The target is an acyl carrier protein from Pentapetalae.

Target sequence: MGSYEAAMYSKTGGSQNYNQRRLIGVAFTQVFRRHFSEEVSGSFLDKSEVTDRVINCVKNFQKVDPSKVTPNAHFQNDLGLDSLDTVEVVMALEEEFGFEIPDNEADKINSINLAVDFIASHPQAK

Starting nanobody binder: QVQLVETGGGLVQAGGSLRLSCAASGNIFGFNRMGWYRQAPGKQRELVAAILRKVITGYADSVQGRFTISRDNAKNAVYLQMNSLTPEDTAVYFCNARSYRSGSRSSILDYWGQGTQVTVSS

Backbone model:
Amino acid sequence: MGSYEAAMYSKTGGSQNYNQRRLIGVAFTQVFRRHFSEEVSGSFLDKSEVTDRVINCVKNFQKVDPSKVTPNAHFQNDLGLDSLDTVEVVMALEEEFGFEIPDNEADKINSINLAVDFIASHPQAK
Amino acid sequence: QVQLVETGGGLVQAGGSLRLSCAASGNIFGFNRMGWYRQAPGKQRELVAAILRKVITGYADSVQGRFTISRDNAKNAVYLQMNSLTPEDTAVYFCNARSYRSGSRSSILDYWGQGTQVTVSS
Repeated sequence: MGSYEAAMYSKTGGSQNYNQRRLIGVAFTQVFRRHFSEEVSGSFLDKSEVTDRVINCVKNFQKVDPSKVTPNAHFQNDLGLDSLDTVEVVMALEEEFGFEIPDNEADKINSINLAVDFIASHPQAK
Repeated sequence: QVQLVETGGGLVQAGGSLRLSCAASGNIFGFNRMGWYRQAPGKQRELVAAILRKVITGYADSVQGRFTISRDNAKNAVYLQMNSLTPEDTAVYFCNARSYRSGSRSSILDYWGQGTQVTVSS
């Protein structure tokens, strides 16, 4: 009863040994990619420096009450910035730190601390 | 030098639609922000729509949901689709190209079109 009849296949036996020897390549590739990523990265800016520079950029907007620009201030809720202002803030930050914020990340940057976290994690920020 | 030319203005009934086009005579890939301003008689010029690169857009509250800015870098053009128009939208509409020069925000580079008249009748 049942399908316990052994299927003979010498082909698969030989191939399994070759596949195990190639597993080193996969593990090596993963380590290699992590190592390259770290070496390609420049030095990250200090988070406290990024905070000061982001706050200074945002304080320069005429609409903004400078006393409300705190490290956790929300652009819309705390600072009264609308979607036009947000376009201008993103542009100002890109110019200040010398890099382009990806389109898929720019919509998520809606507060001082979120802007700081993103910029401080970006190795090309200057 | 960049020259900006607006087209598509005209007379339209309230509730109607218009599409403004802004053609650039230079390489607009170098401009970070494109915008549409308008100026009604006796009023200051106001920004109504802006686009940073291709997808980051913003709108004045008075036009939110009715106006759509878009950008076609291959055609060197920026568009403003205006729907559900009211007489309050009557103005001269100006295309603007803006960028920061050389990593300094105090060195803003602005180029303006000549404007196109939009008139919305009741």

All structures and binding outcomes here are computed predictions, and none has been measured.

Problem. Categorise the binder edits R53I (CDR2) and Y100F (CDR3), taken together, as predicted to enhance, reduce or leave affinity unchanged.

Solution. Strongly affinity-reducing, by prediction. In the starting design, R53 forms salt bridges with target E94 and D103 and hydrogen-bonds to the backbone of target I101, while Y100 rests against target M91, A92 and E95. The variant cannot be placed reliably. Isoleucine's inability to pair with acids is a plausible cause, though Y100F may contribute.

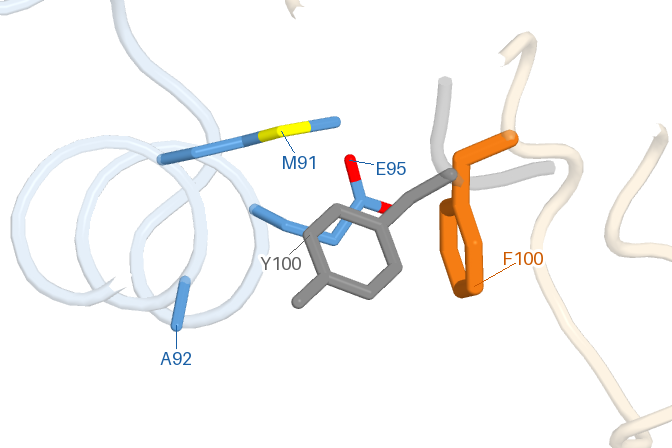
Y100F overlaid on the earlier pose, with the old side chain gray, the new one orange, and target M91, A92 and E95 blue. Dashes in these pictures mark polar contacts in a single prediction; a bond that most other predictions lack is treated as absent in the text.

Problem. Say whether G58P (CDR2) with Y100H hurts or helps predicted binding.

Solution. It hurts badly. G58 only grazed target S83, L84 and V87, and the variant has no dependable pose. Proline may restrict the backbone there, while histidine offers target M91 a smaller, more polar ring.

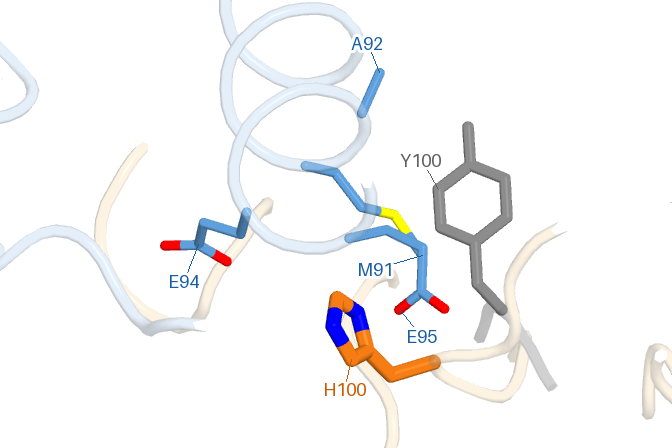
Y100H overlaid on the earlier pose, beside target M91, A92, E94 and E95.

Problem. If the CDR3 variant Y100D, G103T were made, would it be expected to lose grip?

Solution. Yes, its predicted grip loosens. D100 still touches target M91 but brings a negative charge near target E95, which probably repels it. T103 loses the backbone hydrogen bond that glycine made to the same glutamate, and the binder shifts.

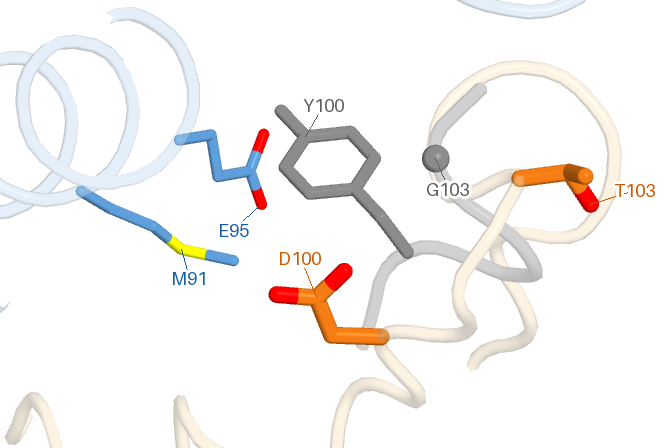
Y100D and G103T in the new pose, with target M91 and E95.

Problem. Is predicted binding preserved with N32M (CDR1), Y59S (CDR2) and R101N (CDR3)?

Solution. No, it is reduced. Binder position 32 loses its packing against target M91, and position 101 its faint contact with target E95. S59 keeps the hydrogen bond to target S83, a backbone interaction. The binder moves and gains contacts elsewhere, apparently too little to compensate.

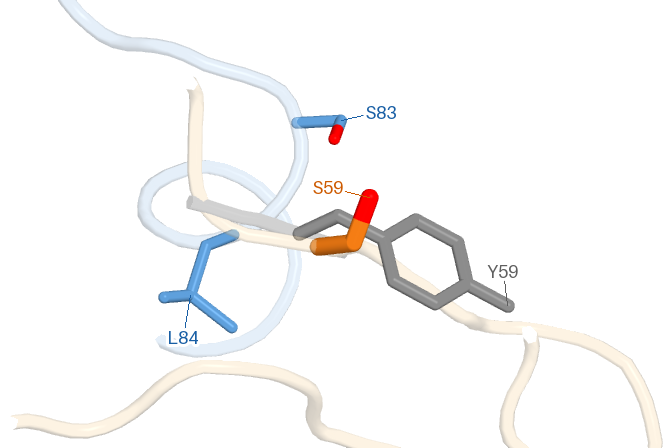
Y59S in the new pose, with target S83 and L84.

Problem. Would Y100L with G103T be a gain or a loss for modelled binding?

Solution. A loss. Leucine keeps contact with target E95 but gives up M91 and A92, and T103 again lacks the backbone bond to target E95. The pose changes too. Since leucine is uncharged, repulsion seems unnecessary for a loss at this pair of positions.

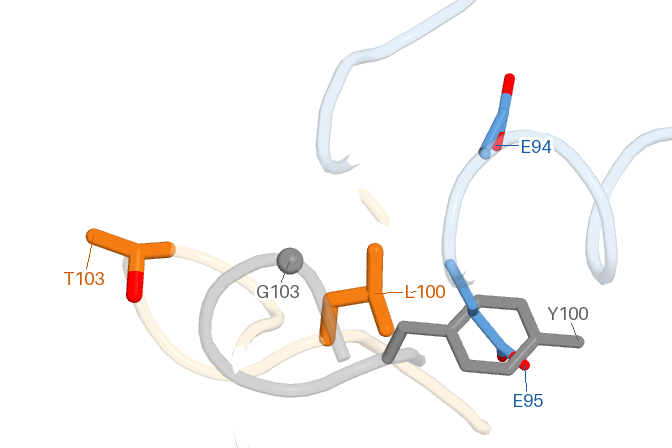
Y100L and G103T in the new pose, with target E94 and E95.

Problem. Categorise the predicted effect on affinity of A50L and L52M (CDR2) with R101E: enhancing, reducing or neutral.

Solution. Sharply reducing. A50 lay at the edge of target L84 and V87, and L52 sat against target V90 and M91. No trustworthy pose remains to explain the loss, but larger or longer side chains could crowd this hydrophobic patch, and the new glutamate could repel target E95.

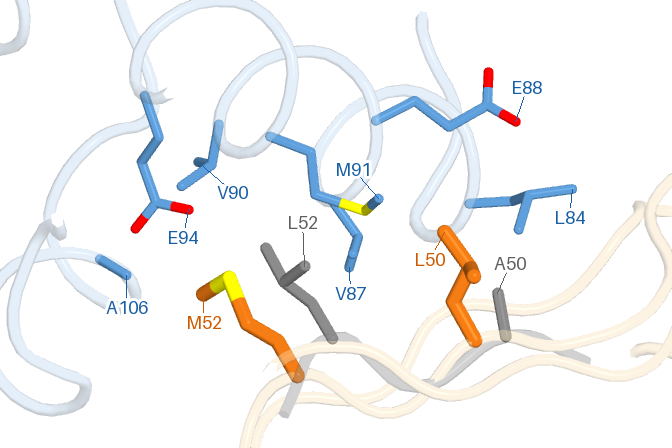
L52M and A50L, with target residues including L84, V87, V90 and M91.

Problem. Say whether R33G (CDR1) with Y100L is expected to hurt or help binding.

Solution. It hurts greatly. R33 lay along target V87, E88 and M91 and formed a salt bridge with E88. Glycine can supply neither the packing nor the charge. With the tyrosine ring also gone, no convincing complex is predicted.

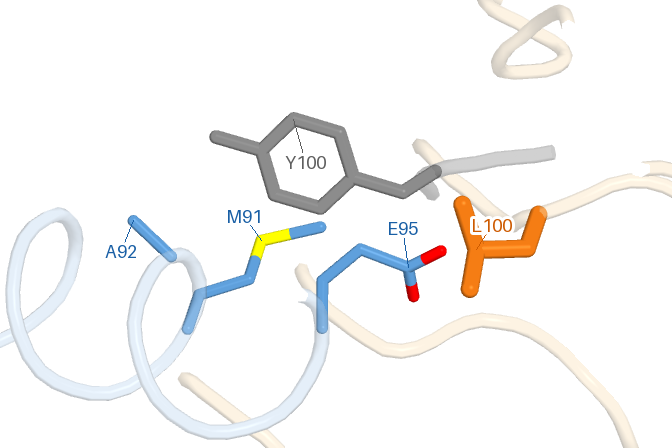
Y100L overlaid on the earlier pose, beside target M91, A92 and E95.

Problem. Would a variant with L52I, Y59H and S104D (CDR3) lose grip in the prediction?

Solution. Yes, its modelled grip loosens. I52 adds target V87 to its contacts and H59 keeps the backbone bond to target S83, but D104 loses serine's backbone bond to target E95. As the binder shifts, its R33 leaves target V87 and its Y100 leaves target M91. These losses may outweigh the gains.

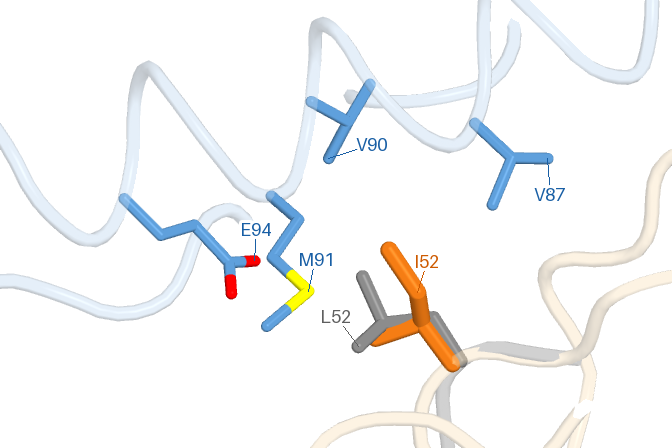
L52I in the new pose, with target V87, V90, M91 and E94.

Problem. Is predicted binding preserved with N32R and L109V (CDR3)?

Solution. Preserved and improved, so this variant replaces the starting design as the running best. Where N32 leaned on target M91, R32 forms a salt bridge with target E95. A long, positive side chain suits this acidic stretch and probably explains the gain, since binder position 109 makes no lasting contact before or after. Neither edit is tested alone, however.

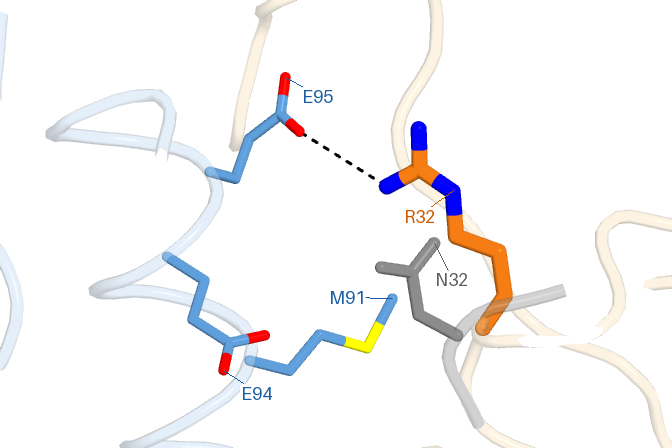
N32R, with target M91, E94 and E95.

Problem. Would V55T (CDR2) with R105Y and S107N (CDR3) be a predicted gain or loss for binding?

Solution. A loss. T55 trades packing against target D103 for hydrogen bonds, while Y105 and N107 merely brush target E95. The binder moves, separating its R33 from target V87 and its Y100 from target A92. New hydrogen bonds do not guarantee a better design.

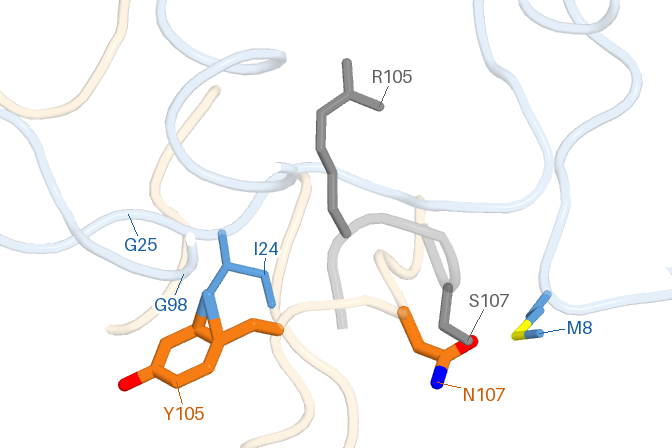
R105Y and S107N in the new pose, with target M8, I24, G25 and G98.

Problem. Categorise R33L, L52P and Y59T by their combined effect on computed affinity: enhancing, reducing or neutral.

Solution. Severely reducing. Leucine cannot replace R33's salt bridge to target E88, and proline may distort CDR2 where L52 met target V90 and M91. Both reasons are inferences, because the variant finds no reliable placement.

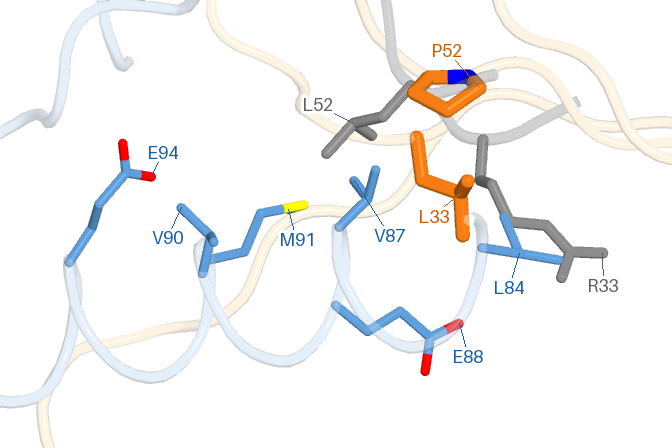
R33L and L52P, with target residues including V87, E88, V90 and M91.

Problem. Say whether the CDR3 edits S99D, S104D and R105S hurt or help predicted binding.

Solution. They help, and all three join the running best. In the previous best, S99 only skimmed target M91, as S104 and R105 did target E95. Now the small S105 nestles against that glutamate, while neither aspartate keeps steady contact. S104D may be tolerated here because its backbone bond had already gone, but the contacts do not settle which edit helps.

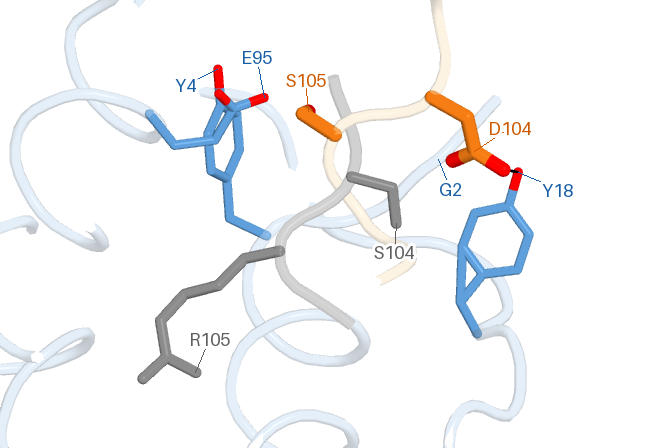
R105S and S104D in the new pose, with target G2, Y4, Y18 and E95.

Problem. If the Y100F, S105Y variant were made, would it be expected to lose grip?

Solution. Yes, its predicted grip loosens greatly. F100 keeps target M91 and E95 and adds E94, while position 105 leaves target E95 for G98 and F99. In the altered pose, binder R32 swaps its bridge to target E95 for one to target E100, and binder L52 loses target M91. The edits seem to disturb the central contacts.

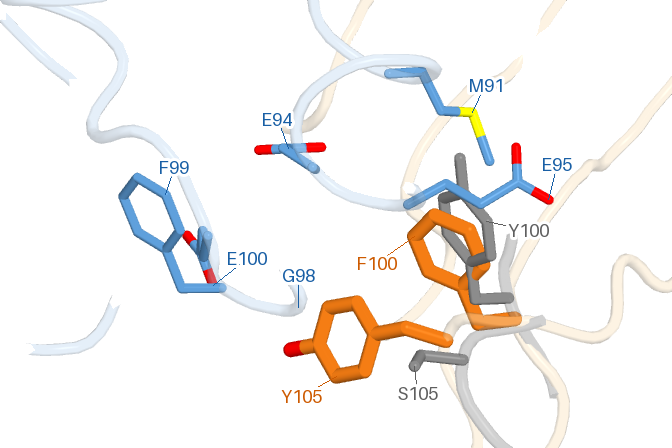
Y100F and S105Y in the new pose, with target M91, E94, E95, G98, F99 and E100.

Problem. Is modelled binding preserved with G30R (CDR1), S106H (CDR3) and S107N?

Solution. No, it is reduced. None of the new side chains steadily engages the target, and S107's slight contact with target Y18 disappears. Elsewhere, binder R53 loses its packing and salt bridge with target E100, so the effect may be indirect.

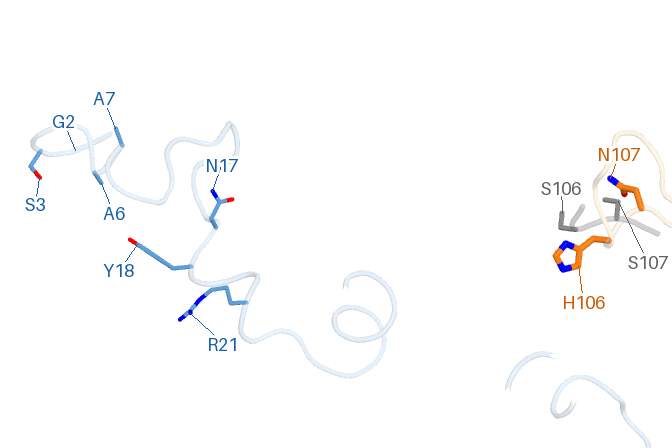
S106H and S107N, with target residues including N17, Y18 and R21.

Problem. Would Y100F with S107N be a gain or a loss for predicted binding?

Solution. A large loss. The pose shifts and the light touch on target Y18 goes, yet F100 still meets target M91 and E95, so the contacts explain little. Every variant containing Y100F fares far worse, while others with S107N lose less, suggesting that the tyrosine hydroxyl matters.

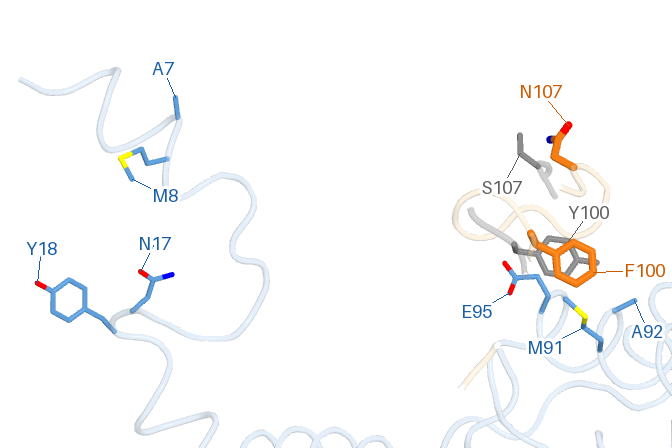
Y100F and S107N, with target residues including Y18, M91, A92 and E95.

Problem. Categorise S105Y, S106H and S107N together as predicted to enhance, reduce or leave affinity unchanged.

Solution. Affinity-reducing, by prediction. Y105 stays against target E95 and adds a hydrogen bond to target E96, but the binder shifts and its R53 again parts from target E100. That may cost more than the new bond provides.

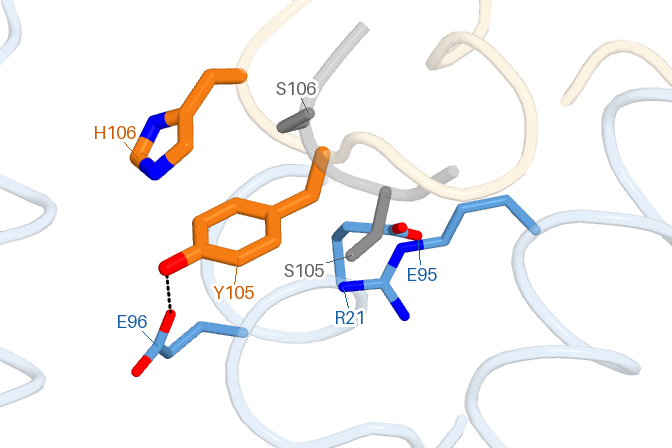
S105Y and S106H in the new pose, with target R21, E95 and E96.

The overall best design carries N32R, S99D, S104D, R105S and L109V. It is predicted to bind far better than the start, with moderate confidence in its interface.

Final sequence: QVQLVETGGGLVQAGGSLRLSCAASGNIFGFRRMGWYRQAPGKQRELVAAILRKVITGYADSVQGRFTISRDNAKNAVYLQMNSLTPEDTAVYFCNARDYRSGDSSSIVDYWGQGTQVTVSS

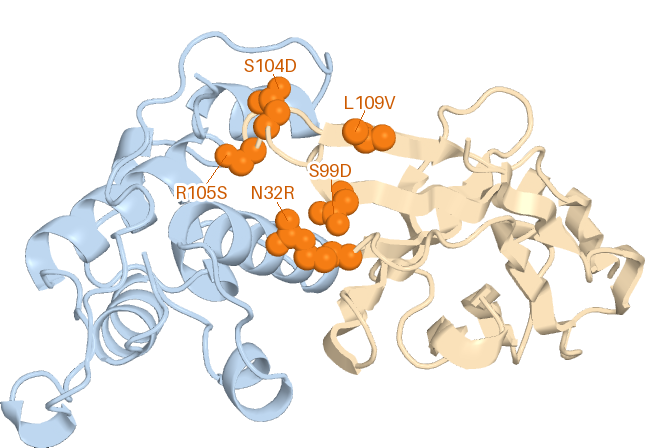
The final complex, with the target pale blue, the binder pale orange, and side chains that differ from the start as orange spheres.

The predictions favor positive side chains facing this target's acids. Binder R32 pairs with target E94 and E95, binder R33 and R98 with target E88, and binder R53 with target E94, E100 and D103. They also favor hydrophobic packing alongside those charges: framework L47 against target L84, binder L52 against target V90 and M91, and binder V55 and I56 around target D103 and A106.

In CDR3, they favor tyrosine at binder position 100, spanning target M91 and E95, and a small serine at 105. They disfavor variants that remove binder R33 or R53, replace L52 or Y100, put proline in CDR2, place tyrosine at 105 or asparagine at 107, or bring an acid close to target E95. Because the edits always come in groups, each single-position preference remains an inference.